Scientist: The target is a bacterial protein of the ferritin Dps family. Its site is a helix and a neighbouring loop, which together meet a 76-residue helical minibinder.

The target sequence is: MTSDYVRETENGSESSTGLSVHAMPEISGELRRLLADVFGLYLKTKSFHWHMTGRHFRDYHLFLDEHATQIFAMTDAIAERARKLGGATLRSIGDIARHQRFADNDDAQLSPGDMLSELRDDNTGLVRFLRGAHGVCDKHGDVATTSLIETWIDETERRAWFLSEIASEA

The starting binder is: DAKKHLKKAKKLLHTVRMLPIAHMAGENPKEVKKGAKKARKELKKLRKVAKANAGDSSYDRARRALKRVQEGLDRI

The predicted pose of the binder on its target:
Amino acid sequence: MTSDYVRETENGSESSTGLSVHAMPEISGELRRLLADVFGLYLKTKSFHWHMTGRHFRDYHLFLDEHATQIFAMTDAIAERARKLGGATLRSIGDIARHQRFADNDDAQLSPGDMLSELRDDNTGLVRFLRGAHGVCDKHGDVATTSLIETWIDETERRAWFLSEIASEA
Amino acid sequence: DAKKHLKKAKKLLHTVRMLPIAHMAGENPKEVKKGAKKARKELKKLRKVAKANAGDSSYDRARRALKRVQEGLDRI
């Protein structure tokens, strides 16, 4: 008999979650990757907001700041859900860089249309990552995490929808 | 013409952004592999044209987009 089952009761763990000891590492790993993705997308969205130009500047500048606010608001809920399950989460900018699945974009010559198209594709990609994490959580019966993810899917699909409508004209 | 080439490069970039994402999500591995192979062939063609027309602003923009296509494919 391994002692792993006994050692899962450290401080900050939610031992009353009803989840198996094998579920918590898988779910926490998914949440950690999602958190890195969300931070990466937040920064990219803010960067495009800061560097936005052109005839639609006011609309796009304000629009991307709204998206950045929505994305940032996910961070605490993701991190704290991982902690409730007894998992560790990101500790540094380096951890974000190592775990994020989006590509950074430092090109100084992006057009407004290029910025919008990239954010549309990234938000669409975040939906796919959220759906993958949902499947892992659902397999383990983690209904609280699936409930959070379902809300985030709808919010992220709305961001992708708005970006798609605007990018079709760029 | 240079504007059509740029459109093709941007279209390829949109396609390729989704391939590494699907790959990392574990989705449809055979379709991702097929899509990546097709995208690498198109990338080779478009980069050749952009290189031959270096100095033109639309072809140079396309070249930058195609570099990002390569970076995306390298993650697969």

How do they fit together?

Colleague: Every structure and binding outcome here is a computed prediction, not a measurement. On the binder's first helix, K10, H14 and R17 meet the target's acidic D114, E118 and D121, while M18 rests against target D121 and T124. Binder I21, M24 and A25 gather around target F129, and E27, in the following loop, pairs with target R128. The binder's third helix mainly contacts the target's loop.

Scientist: What happens with H14R and M24L in the binder?

Colleague: The modelled interaction is about the same, so neither change is kept. R14 replaces a hydrogen bond to target D121 with a salt bridge, but also sits near the positive target R120, which may cancel the benefit. L24 lies against target R101 and F129, as methionine does.

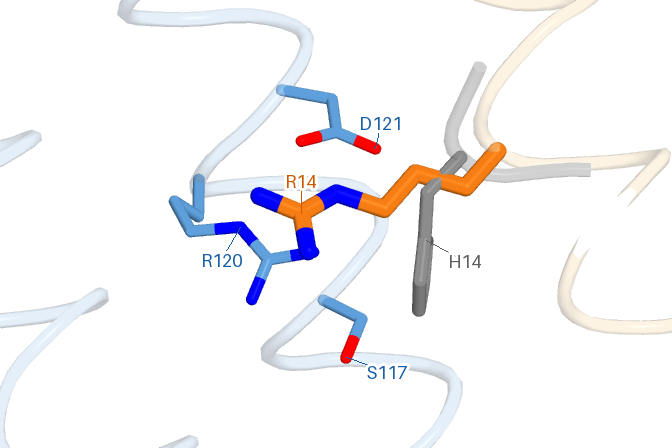
H14R near target S117, R120 and D121, with the old side chain gray, the new one orange and target residues blue. In every panel, a dashed line is a polar contact in that particular model; the text counts only contacts that most of the models share.

Scientist: What about A25N with E27R?

Colleague: The modelled interaction gets weaker, and the starting design stays. The mutant has no reliable placement, so I can only reason from the old contacts. Asparagine puts a larger, polar group where A25 touches target F129, and arginine could repel target R128, which E27 attracts.

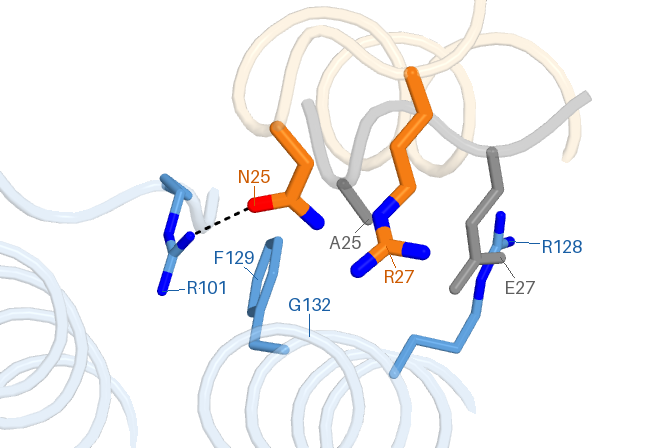
A25N and E27R with target R101, R128, F129 and G132.

Scientist: And M24F with E31K?

Colleague: This gives a stronger modelled interaction and becomes the best design so far. F24 keeps methionine's partners, target R101 and F129, and its flat ring may fit better against an arginine and another ring. Position 31, on the second helix, makes no lasting target contact either way, while binder R75 gains packing against target A103. F24 is the likelier cause, but the changes are not tested separately.

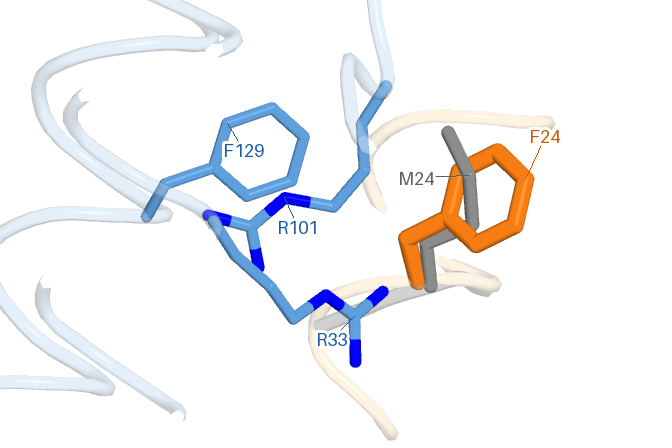
M24F beside target R33, R101 and F129.

Scientist: Building on that, how do E27K and R64Y fare?

Colleague: The modelled interaction becomes much weaker, so both are dropped. Beforehand, E27 pairs with target R128, and R64, on the third helix, leans on target Q109. The mutant cannot be placed with confidence. Charge reversal beside R128 is a plausible cost, though the tyrosine may contribute.

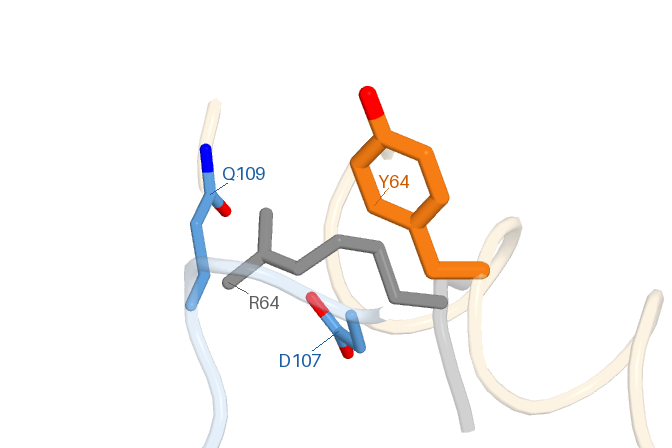
R64Y with target D107 and Q109.

Scientist: What do K10Y and R68Y do?

Colleague: They weaken the modelled interaction and are not kept. Y10 only grazes target D114, losing lysine's salt bridge. Y68, on the third helix, hydrogen-bonds to target N105 and the backbone of D107, but gives up arginine's salt bridge to target E118 and its bond to the D104 backbone. The new contacts apparently do not repay those losses.

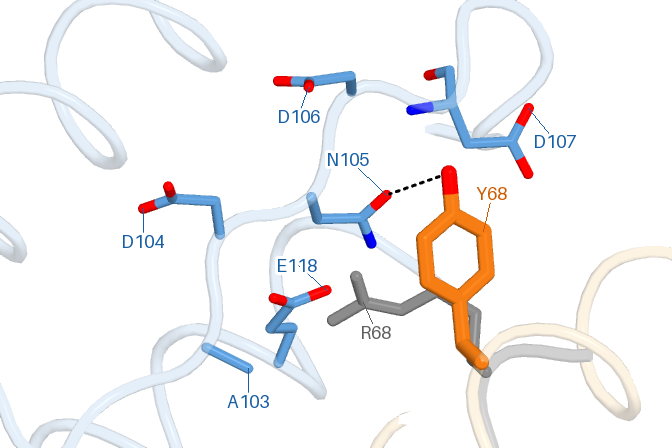
R68Y with target loop residues A103 to D107, and E118.

Scientist: How about K10R and P20V?

Colleague: The modelled interaction gets much stronger, making this the best design so far. R10 retains the salt bridge to target D114, and binder R64 gains one to target D107, although some packing elsewhere is lost. Neither residue at position 20 steadily touches the target. The contacts hardly explain so large a gain. Proline disrupts helical hydrogen bonding, so removing it may steady the first helix, but that is an inference.

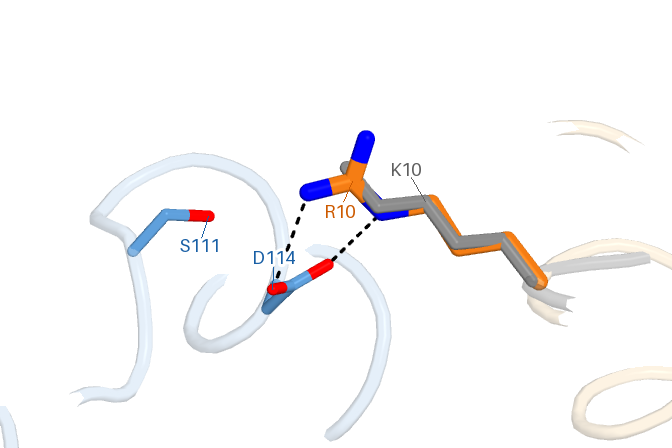
K10R near target S111 and D114.

Scientist: What comes of A25K with R75E?

Colleague: A much weaker modelled interaction, so neither carries forward. No dependable arrangement emerges for this mutant. Lysine may crowd the spot where A25 meets target F129, and brings positive charge near target R128. Glutamate cannot donate the hydrogen bond that R75, on the third helix, makes to the backbone of target R101.

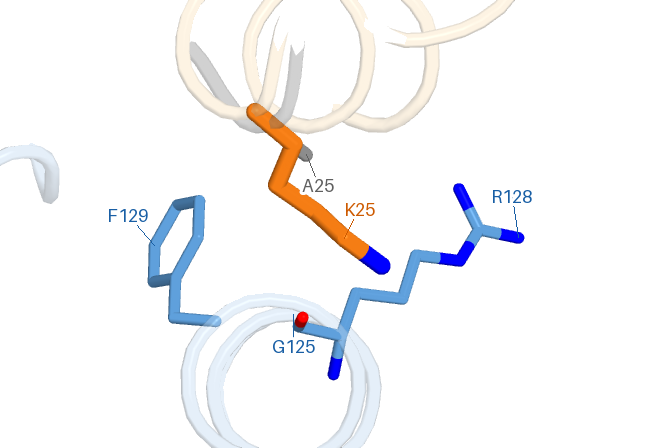
A25K with target G125, R128 and F129, the mutant laid onto the earlier design's pose.

Scientist: And A25S with E27L?

Colleague: The modelled interaction is again much weaker, and the mutant is set aside. S25 only brushes target R128 and F129, whereas alanine sits against the ring. L27 has no steady partner, though E27 itself only just reaches R128 in the best design so far. Even a small polar group may suit position 25 poorly, but losing the acid could also matter.

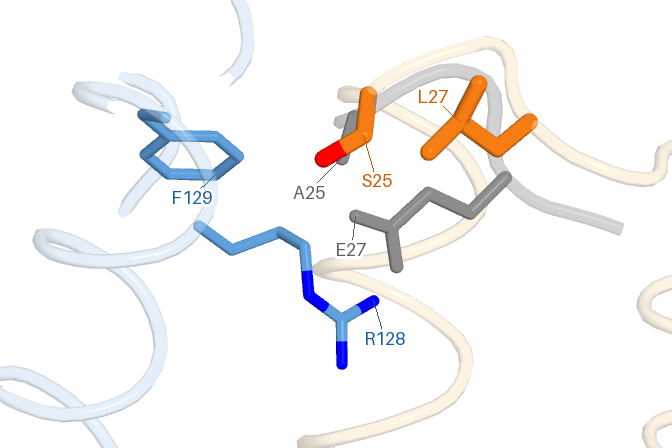
A25S and E27L beside target R128 and F129.

Scientist: Suppose the changes are F24H and R64M?

Colleague: They make the modelled interaction much weaker and are discarded. H24 still contacts target R101 and F129, but its ring is smaller and more polar. M64 touches target D107 without arginine's salt bridge, and loses the contact with target Q109. Either change could be responsible.

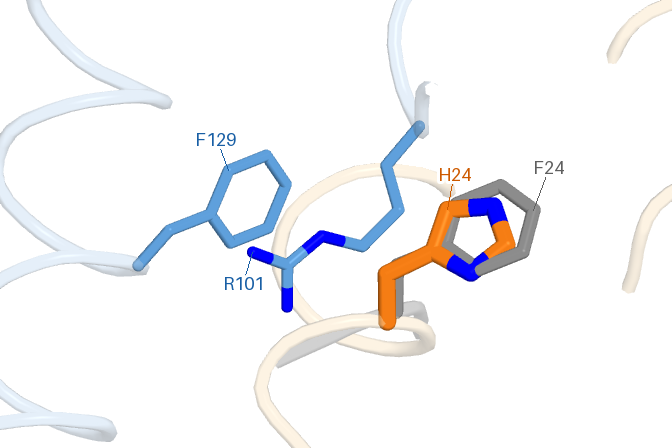
F24H with target R101 and F129.

Scientist: What about I21F together with R64E?

Colleague: The modelled interaction strengthens, and this is now the best design so far. I21 contacts target G125, R128 and F129. F21 leaves R128 but keeps the others and reaches target F102, D121 and D122. Glycine has no side chain, so G125 plausibly leaves room for the ring. E64 puts a negative charge beside target D107, which looks unfavorable, while binder R68 gains a hydrogen bond to target N105. The broader packing probably outweighs the repulsion.

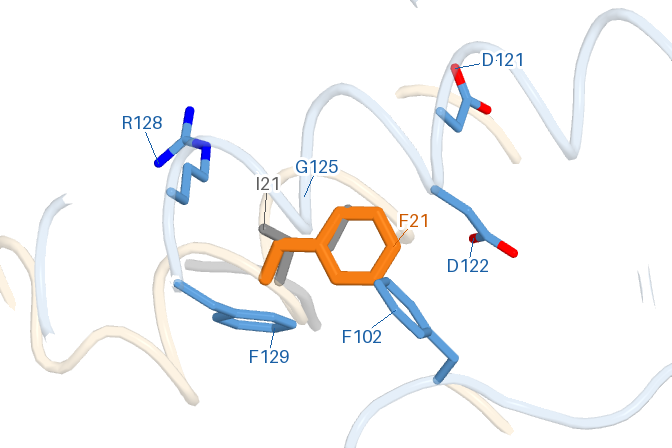
I21F among target F102, D121, D122, G125, R128 and F129.

Scientist: How does the mutant with H14W and R61L compare?

Colleague: Its modelled interaction is much weaker, so it is not kept. H14 both touches and hydrogen-bonds to target D121, whereas the bulky W14 merely skims target R120 and D121. On the third helix, L61 loses an already faint contact with target S111. Binder E64 and R68 also lose contacts with the target's loop. Losing histidine's fit seems the likelier cost.

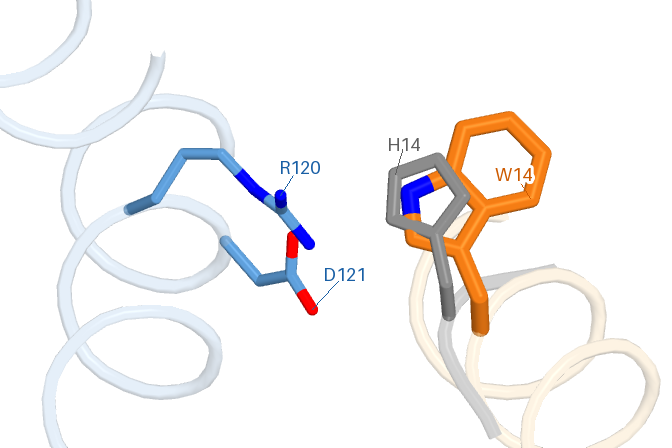
H14W near target R120 and D121.

Scientist: And F21L with F24M?

Colleague: The modelled interaction weakens, so both phenylalanines stay. L21 still reaches target F102, G125 and F129, but not D121 or D122. M24 retains target R101 and F129 as partners. This fits the idea that phenyl rings cover the patch better than aliphatic chains.

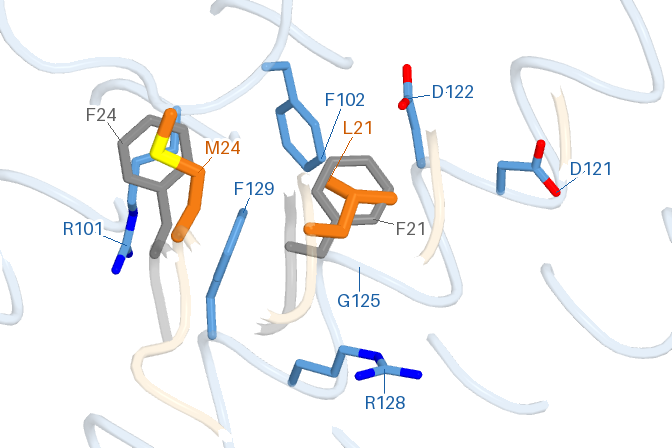
F21L and F24M with target residues including R101, F102, G125 and F129.

Scientist: What is the effect of R10L and R68V?

Colleague: They leave the modelled interaction much weaker, and both arginines are retained. L10 scarcely reaches target D114 and cannot form a salt bridge. V68 loses the hydrogen bond and packing at target N105 without finding another partner. Short hydrophobic chains seem ill suited to these polar surfaces.

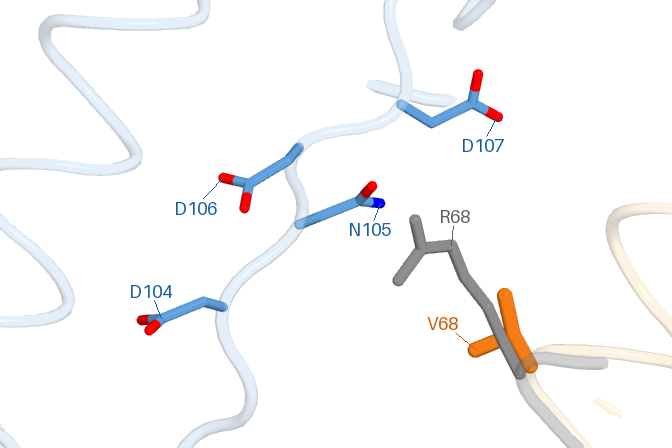
R68V with target D104, N105, D106 and D107.

Scientist: What if R68Y is paired with R75N?

Colleague: Then the modelled interaction gets much weaker, and the pair is dropped. Y68 preserves the contacts with target N105 and adds packing and a backbone hydrogen bond at target D107. The shorter N75 loses the bond to the backbone of target R101. That points toward position 75, but both mutants carrying Y68 lose ground, so tyrosine may share the blame.

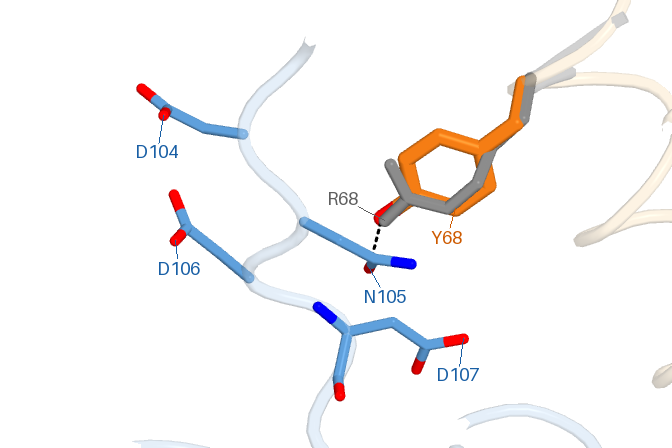
R68Y beside the target loop from D104 to D107.

Scientist: How do R17K and F24W turn out?

Colleague: The modelled interaction comes out much weaker, so neither is adopted. R17 forms salt bridges with both target E118 and D121, while K17 holds only D121, probably because lysine lacks arginine's broad, forked tip. W24 still meets target R101 and F129, though its bulk may carry a cost. Binder E64 and R68 lose loop contacts too.

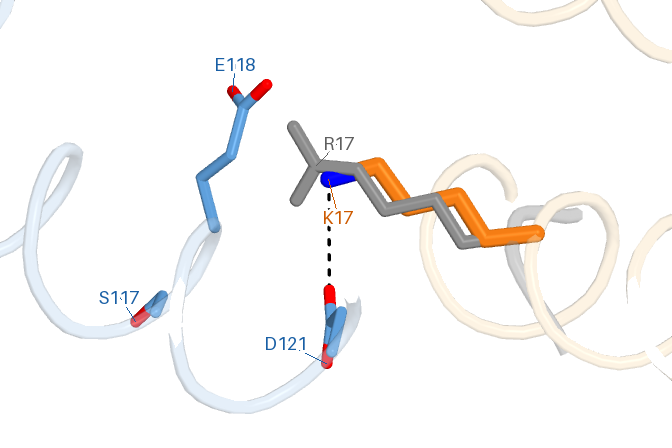
R17K with target S117, E118 and D121.

Scientist: And A25L with R68N?

Colleague: That pair greatly weakens the modelled interaction and is not kept. L25 touches target R128 as well as F129, but the binder shifts, and N68 only grazes target N105, without arginine's hydrogen bond. Leucine may push the binder out of place, asparagine may be too short, or both.

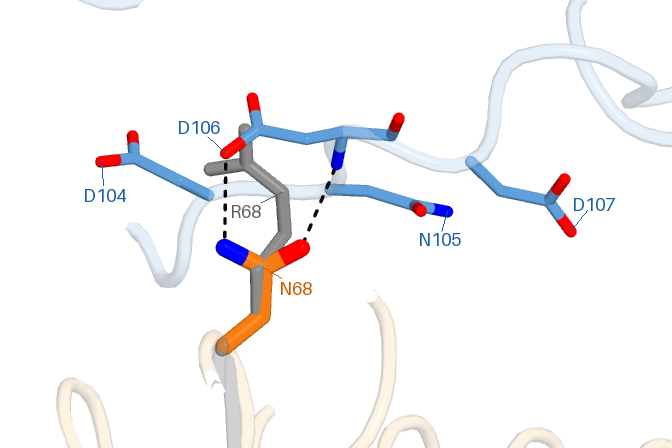
R68N with target D104 to D107, the old binder laid onto the new pose.

Scientist: Which design is best overall?

Colleague: The one carrying K10R, P20V, I21F, M24F, E31K and R64E. Its modelled interaction is much stronger than the starting design's, and its interface is predicted with confidence.

Its sequence is: DAKKHLKKARKLLHTVRMLVFAHFAGENPKKVKKGAKKARKELKKLRKVAKANAGDSSYDRAREALKRVQEGLDRI

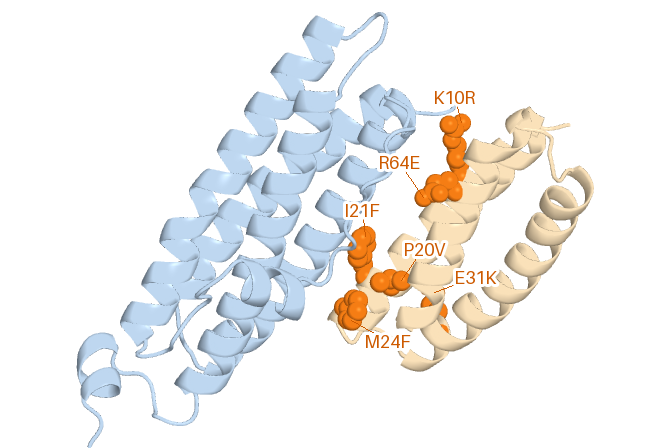
The whole final complex, with the target pale blue, the binder pale orange and side chains that differ from the start as orange spheres.

Scientist: So what does this target want from a binder?

Colleague: The changes come in pairs, so individual preferences are inferred. Around target F129, the predictions favor phenylalanines at binder positions 21 and 24 and a small alanine at 25, on a helix without proline at 20. Along the target's acidic stretch, they favor R10 for D114, H14 for D121, and R17 spanning E118 and D121. They also favor an acid at binder position 27 facing target R128, and long arginines at 68 and 75 to hydrogen-bond with the target's loop. They disfavor larger or polar residues at 25, positive charge at 27, and trading the polar contacts at 10, 14 and 68 for hydrophobic or bulky aromatic side chains.